# Fitting a helical minibinder to HutD

The starting design is a helical minibinder of 64 residues that rests against the strands and loops of HutD, a protein from Mesorhizobium. Every structure here is a computed model, and every effect on binding is estimated from those models rather than measured.

Target sequence: MRIIRAAEHRVVPWKNGGGLTREVLVEPDPADPAQFLWRVSIATVAEAGPFSRFPGIDRSIAVLDGAGMRLDVDGEMVTLLKGDPPFRFTGEAEVRSELLDGATTDLNAMTRRGRFRHRMERVRCEELTVPTGAAETNILLFTGPVTVAGMPLDRFDALVGLGRVEKIRIRAEKPSDMLVIAIEQMGD

Starting binder: DEIEELLEKFFEIFKKASGLSEKEAREIFKEFYEEFKKAAGKGATEEELRELFRTFLFRFLYSQ

Predicted structure:
Amino acid sequence: MRIIRAAEHRVVPWKNGGGLTREVLVEPDPADPAQFLWRVSIATVAEAGPFSRFPGIDRSIAVLDGAGMRLDVDGEMVTLLKGDPPFRFTGEAEVRSELLDGATTDLNAMTRRGRFRHRMERVRCEELTVPTGAAETNILLFTGPVTVAGMPLDRFDALVGLGRVEKIRIRAEKPSDMLVIAIEQMGD
Amino acid sequence: DEIEELLEKFFEIFKKASGLSEKEAREIFKEFYEEFKKAAGKGATEEELRELFRTFLFRFLYSQ
């Protein structure tokens, strides 16, 4: 089990100045430095605008903080609020966002279609929580303070586990959400 | 030398991914070139230099 502290995130300000990305964990494509096999990141969005396109990528997004956003996804409107289930869409989709009220922070999971797949779930952490992941790679991102095996973890810290994670016990004095991202390599 | 060869590889990747003309790509790449030289002068490994390039490339290519 590996811990990634929020302070370790690689911060990538966007060229357009409309926000920044914090890379939680990335699996680069060894054949193409401009690409990745999968990426987990936290975006802070300060201005309305279009999403980048990511051909060949499956995406999930969940609001972590802020009032949320309204997305126009290929002409269909989707509203995403803090606490809502993650929303899945393709990297080829034409997406534009509007902020409902001020800056919004969201979690993103991206996987290269045909090579990897992922699922993202929002799980409530209460006094004692036992995660049920079984993927090859599980990333548990916390939105509030928790204790794991006596170790304190804070907002946007993550645990990375390989294989089943049922032996992990997460204690939260105050209820908070965690986001669980399960990533599996596909055959061939 | 090896450092110049690595920079040339990075430039070609950036030019291809950005779709910019040679002249435009070189103007923007100058900022990365200075960061690269500074990191190399401080003893950055090739892996660290590749990470620096990926950060530059993603900043230029991607937003949300």

Binder helix 1 touches the target's Pro33 loop. Helix 3 runs from that loop across the strands bearing Arg10, Phe36 and Arg39, and its backbone hydrogen-bonds to that of target Lys15. The binder's short C-terminal tail lies among the target's Trp14, Phe51, Ser52 and Phe54. Each round mutates the best design so far and is compared with it.

## The helices against the Pro33 loop and nearby strands

Round 1 makes the mutation I13S in helix 1, where Ile13 packs against target Pro33. The mutant is predicted to bind better, and Ser13 is carried forward. Serine still touches Pro33 and adds a hydrogen bond to target Asp32. The binder's Lys9, Phe10 and Phe53 also come to rest on the proline, although its Phe58 leaves target Ala34. A smaller side chain probably lets the loop settle closer to the helices.

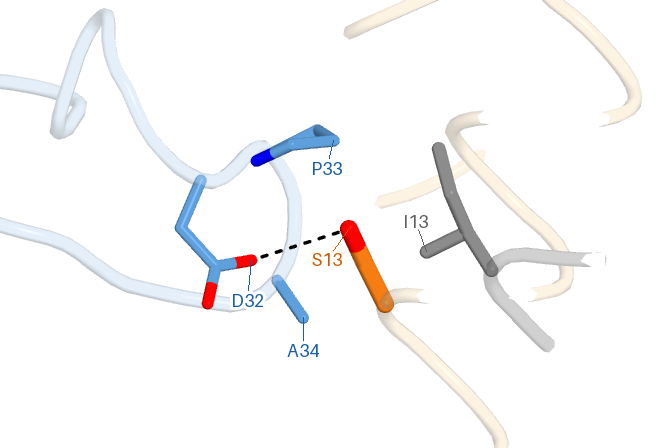
I13S beside target Asp32, Pro33 and Ala34, with the old side chain in gray, the new one in orange and target residues in blue. These views use one predicted model apiece and draw its polar contacts as dashes; the description keeps to bonds found in a majority of the models.

Round 2 tries R54V in helix 3. Arg54 forms a salt bridge with target Glu23 and lies against Val26. Predicted binding is worse, so arginine stays. Valine packs on target Pro28 and Phe36 but cannot pair with a charge. Binder Glu51 and Thr55 lose their polar bonds to target Arg10, and binder Glu47 ends up near the like charge of target Glu27. The cost seems to come from unsettling this whole polar patch.

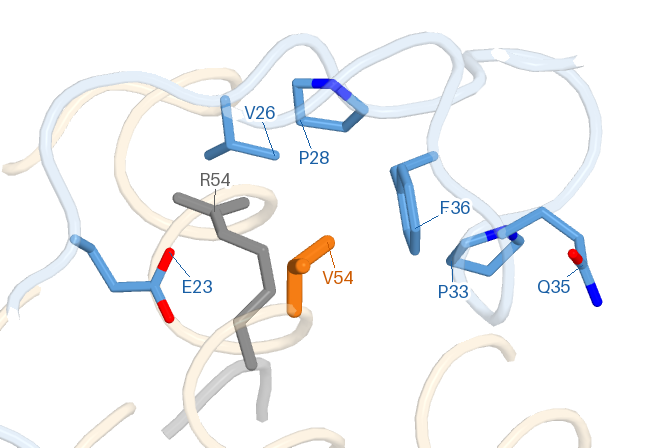
R54V with target Glu23, Val26, Pro28 and Phe36.

## The C-terminal end around Trp14 and Phe54

In round 3, Y62K replaces a tail tyrosine that packs on target Phe54. This design is predicted to bind far worse and is set aside. The model cannot place it with confidence, so its contacts are unknown. A flexible, charged lysine is plausibly a poor substitute for a flat ring, especially with the target's positive Arg39 nearby.

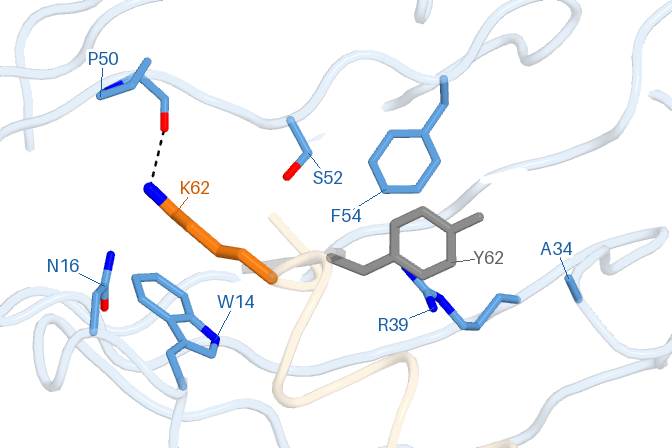
Y62K with target residues including Trp14, Arg39, Ser52 and Phe54.

Round 4 moves one residue along with S63M. Ser63 touches target Trp14 and hydrogen-bonds to target Ser52 through both its backbone and its side chain. With methionine, the design is expected to bind better, and it becomes the best design so far. Met63 keeps the backbone bond and packs on Trp14 and Asn16. The hydroxyl's bond is gone, as is one from binder Gln64 to target Asn108. A larger nonpolar surface against the tryptophan likely outweighs these losses.

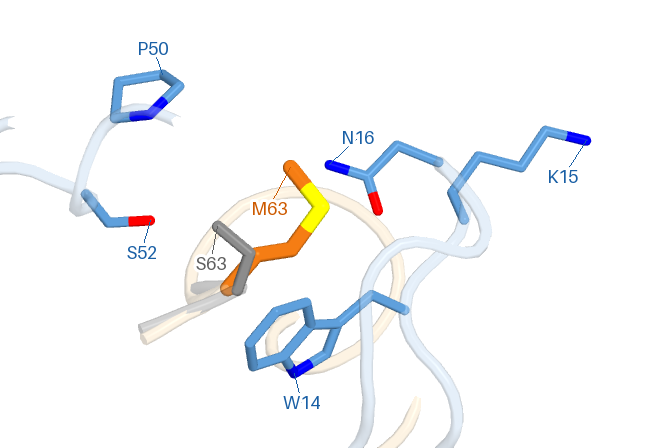
S63M among target Trp14, Lys15, Asn16 and Ser52.

Round 5 combines F58M/Y62W. Phe58 lies across target Val12, Thr21, Glu23 and Arg39, while Tyr62 packs on Phe54 and hydrogen-bonds to the backbone of Ala34. The pair is predicted to bind far better, and both mutations are kept. Met58 covers much the same strand surface, trading Arg39 for Arg10, and Trp62 spans Phe36, Arg39 and Phe54. The broad indole may fill space that the slimmer methionine vacates, but neither mutation can be credited alone. The gain comes even though binder Ser13 loses its bond to Asp32 and binder Arg54 its salt bridge to Glu23, which suggests that neither link is essential.

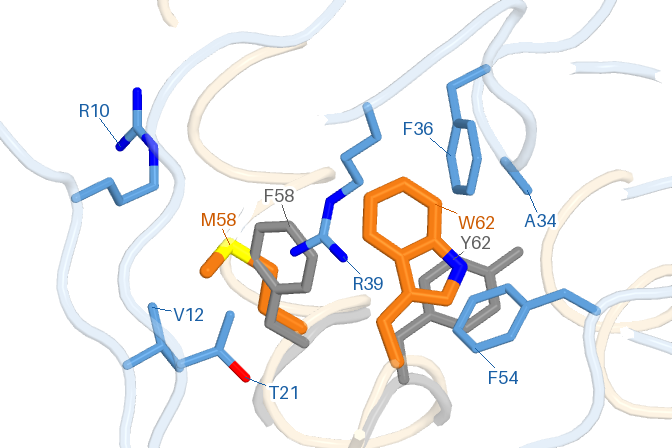
F58M/Y62W with target Arg10, Val12, Thr21, Phe36, Arg39 and Phe54.

## Helix 1 and its partners at the C-terminal end

Round 6 returns to helix 1 with F14H. Phe14 only grazes target Ala34. The prediction is for far worse binding, and phenylalanine is retained. His14 packs on Ala34 and hydrogen-bonds to target Gln35, and binder Phe10 also meets Ala34, but Lys9 and Ser13 come away from Pro33. Phe14 may support the binder's own helix packing, so that a polar ring here shifts how helix 1 meets the loop. A new hydrogen bond need not mean a better design.

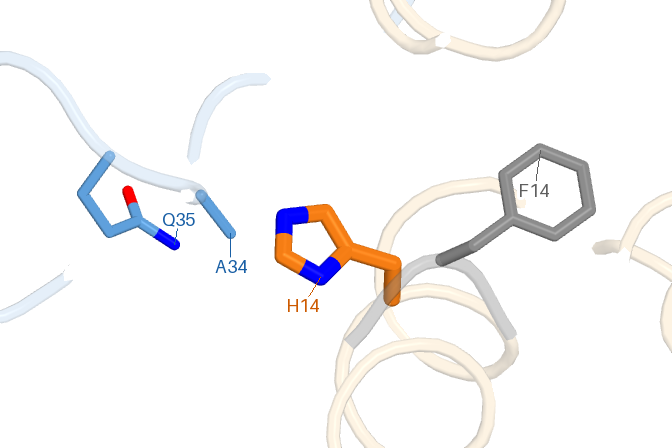
F14H near target Ala34 and Gln35, with the old binder laid onto the new pose.

Round 7 pairs K9E/M58I. Lys9 rests on target Pro33, and Met58 on Arg10, Val12, Thr21 and Glu23. Predicted binding is about the same, so the best design so far stands. Glu9 still touches the proline, and Ile58 keeps the methionine's partners except Arg10. Unless the two effects cancel, charge matters little at position 9 and another aliphatic side chain can serve at 58.

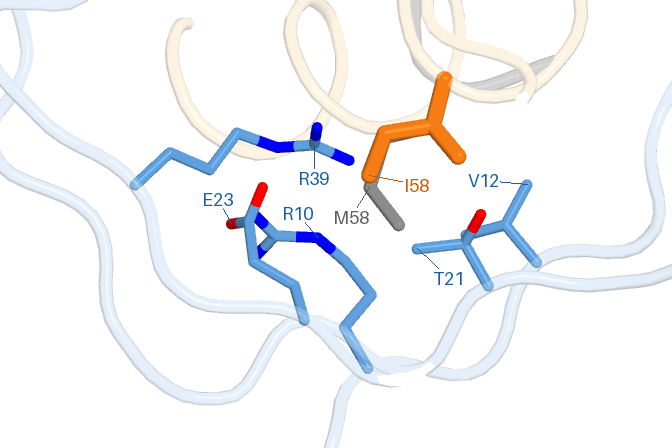
M58I against target Arg10, Val12, Thr21, Glu23 and Arg39.

Round 8 tests K16Y/W62S. Binder Lys16 has no consistent partner on the target, while Trp62 packs on Phe36, Arg39 and Phe54. The double mutant is predicted to bind far worse and is dropped. Tyr16 reaches target Pro55, and Ser62 turns to hydrogen-bond with Trp14 and Asn16, abandoning the tryptophan's site. The helices shift too, with Ser13 and Phe53 leaving Pro33 and Leu57 leaving Ala34. Losing the ring is the likelier cause, given Y62K, though a contribution from K16Y cannot be excluded.

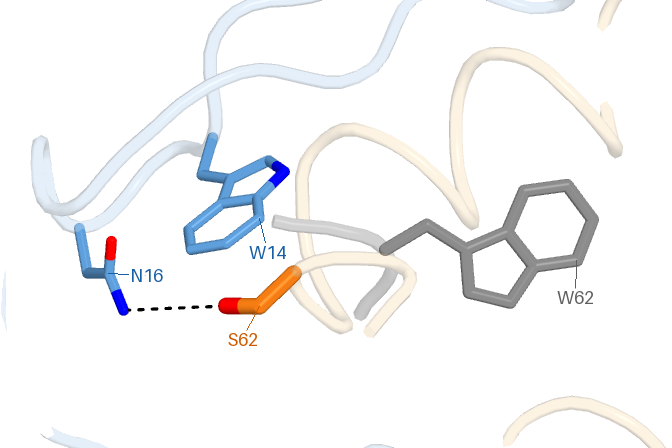
W62S near target Trp14 and Asn16, with the old binder laid onto the new pose.

In round 9, F60Y adds a hydroxyl to a binder ring that lies against target Lys15. Binding is predicted to be essentially unchanged, and Phe60 stays. Tyrosine makes the same contact, presumably because either ring can lie along the lysine's hydrocarbon stem. The salt bridge from binder Arg54 to Glu23 returns without evident benefit.

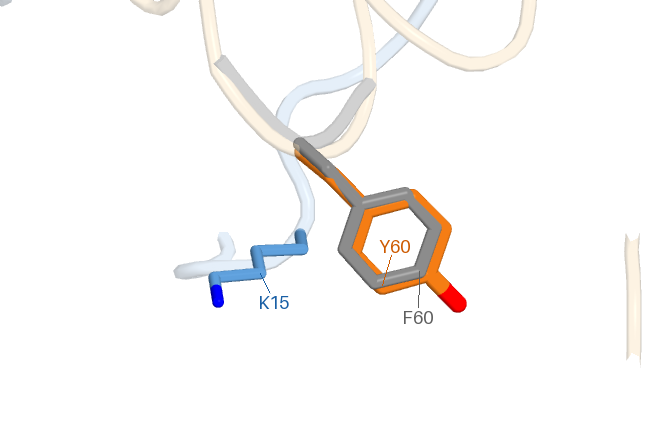
F60Y beside target Lys15.

## Side chains facing Pro33, Ala34 and Trp14

Round 10 introduces S13V, where the binder's serine sits against target Pro33. The result is far worse predicted binding, so serine remains. Val13 meets Ala34 instead of the proline. Binder Phe53 and Leu57 lose their hold on the loop, while Leu6 and Arg50 move onto Pro33. Like the original isoleucine, valine branches right next to the backbone, and that bulk probably keeps the loop from seating well.

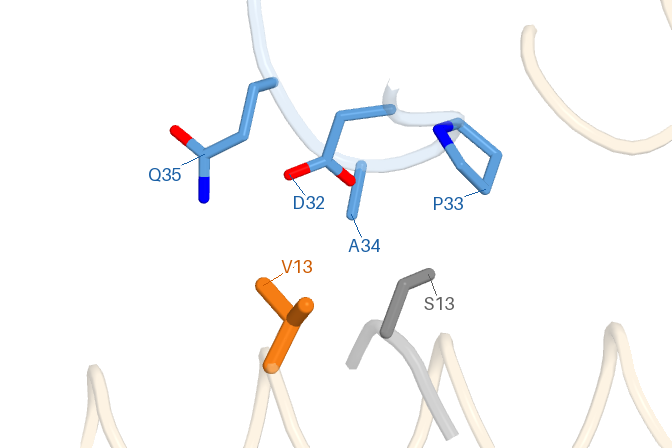
S13V with target Asp32, Pro33, Ala34 and Gln35.

Round 11 makes K9Y, changing another binder residue that packs on Pro33. The variant is expected to bind about as well as its parent and is not adopted. Tyr9 keeps the proline contact and hydrogen-bonds to the backbone of target Ala31, and Ser13 regains its bond to Asp32. These bonds may add little because water can satisfy the same groups at the edge of an interface.

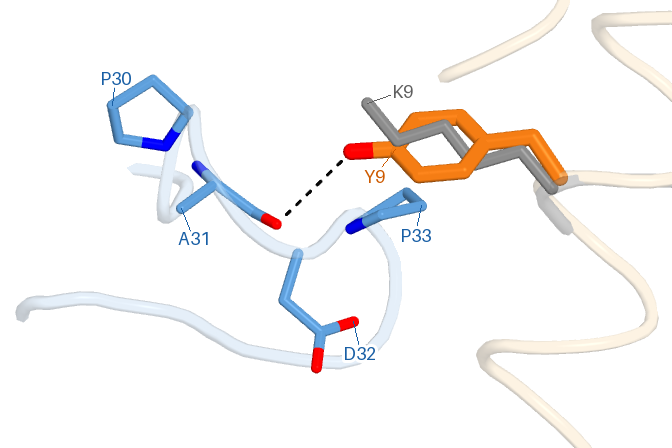
K9Y beside target Pro30, Ala31, Asp32 and Pro33.

With S13A, round 12 removes the hydroxyl from the serine facing Pro33. The models show no real change in binding, and Ser13 is kept. Alanine packs on the proline as serine does, which suggests that the benefit in round 1 comes from small size rather than hydrogen bonding.

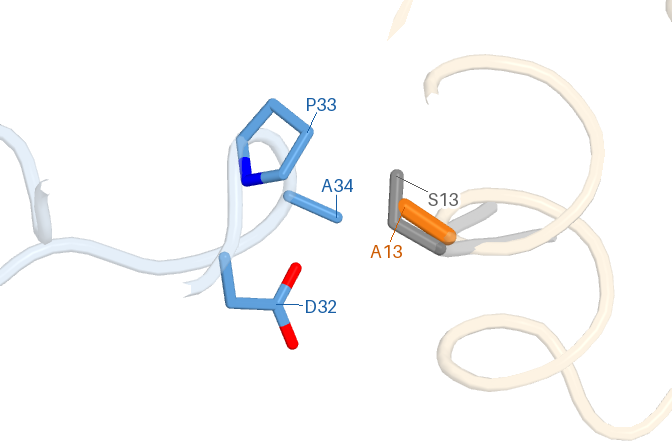
S13A with target Asp32, Pro33 and Ala34.

Round 13 tries M63L in the tail. Met63 packs on target Trp14 and Asn16, and its backbone bonds to Ser52. The two designs are predicted to bind similarly, leaving methionine in place. Leucine loses Asn16 but still covers Trp14, and its backbone bonds to Trp14 and Thr21 as well as Ser52. The shared nonpolar contact with the tryptophan appears to be what counts.

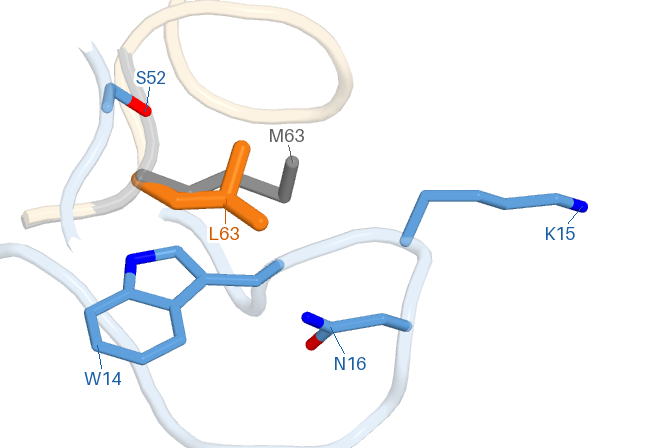
M63L among target Trp14, Lys15, Asn16 and Ser52.

In round 14, S13G removes the side chain that touches Pro33 altogether. Predicted binding holds roughly level, and serine again stays. Gly13 merely brushes target Asp32 and Ala34. Since even glycine is tolerated, this position seems mainly to need to leave room for the loop.

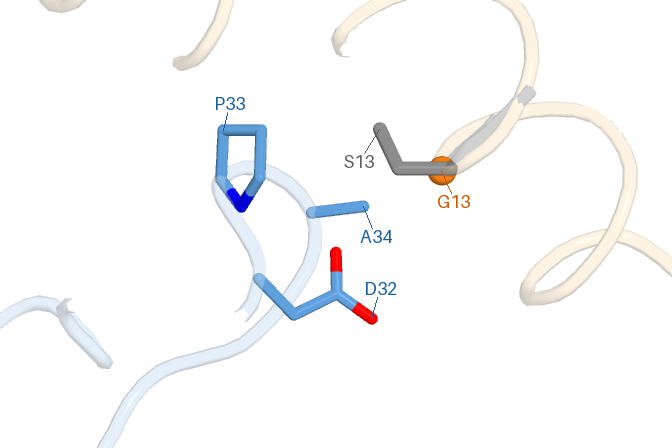
S13G with target Asp32, Pro33 and Ala34.

Round 15 combines L57Y/F60H in helix 3, where Leu57 packs on target Ala34 and Phe60 on target Lys15. This pair is predicted to bind far worse and is not carried forward. Both new residues keep those partners, and the polar links from the binder to Asp32 and Glu23 return, but Lys9 and Ser13 lose Pro33. Tyrosine may crowd the loop, or histidine may suit the lysine poorly. This round cannot separate the two.

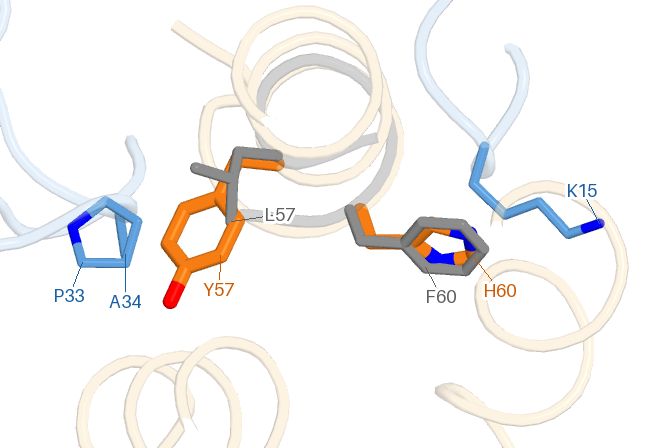
L57Y/F60H with target Lys15, Pro33 and Ala34.

Round 16 changes the leucine on Ala34 by itself, with L57F. Binding is again predicted to be far worse, so Leu57 stays. Phenylalanine still touches Ala34 and the Arg54 salt bridge re-forms, but Ser13 loses Pro33. A rigid ring probably wedges the loop away from helix 1, which could also account for round 15 without any penalty from His60.

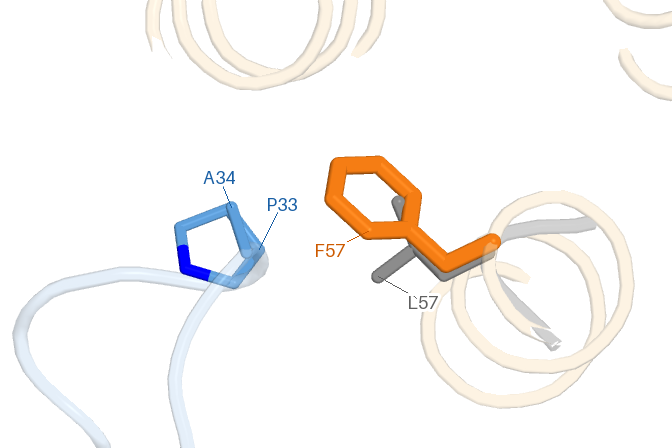
L57F beside target Pro33 and Ala34.

## What HutD asks of a binder

The best design overall comes from round 5 and carries I13S/F58M/Y62W/S63M. It is predicted to bind far better than the starting design, and its interface is modelled with confidence.

Final binder: DEIEELLEKFFESFKKASGLSEKEAREIFKEFYEEFKKAAGKGATEEELRELFRTFLMRFLWMQ

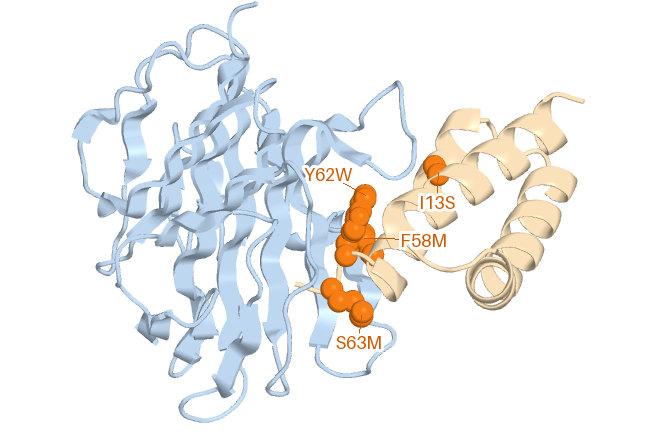
The whole final complex, with the target in pale blue, the binder in pale orange and side chains that differ from the start as orange spheres.

The predictions favor a tail with a large aromatic residue at position 62, against target Phe36, Arg39 and Phe54, and methionine or leucine at 63, against Trp14. Tryptophan at 62 does best alongside an aliphatic residue at 58, which covers target Val12, Thr21 and Glu23. In the final model, backbone hydrogen bonds to target Lys15 and Ser52 also hold this end of the binder.

At the Pro33 loop, the models favor serine, alanine or glycine at binder position 13, with Phe14 and Leu57 retained. On the strands, they prefer arginine to valine at 54, beside the polar bonds from binder Glu51 and Thr55 to target Arg10. Position 9 appears permissive, and position 60 accepts phenylalanine or tyrosine.

The changes to avoid, by these predictions, are branched side chains at 13, histidine at 14, an aromatic ring at 57 and loss of the ring at 62. Extra polar bonds at the rim bring little predicted gain compared with a well-seated loop and a well-packed tail.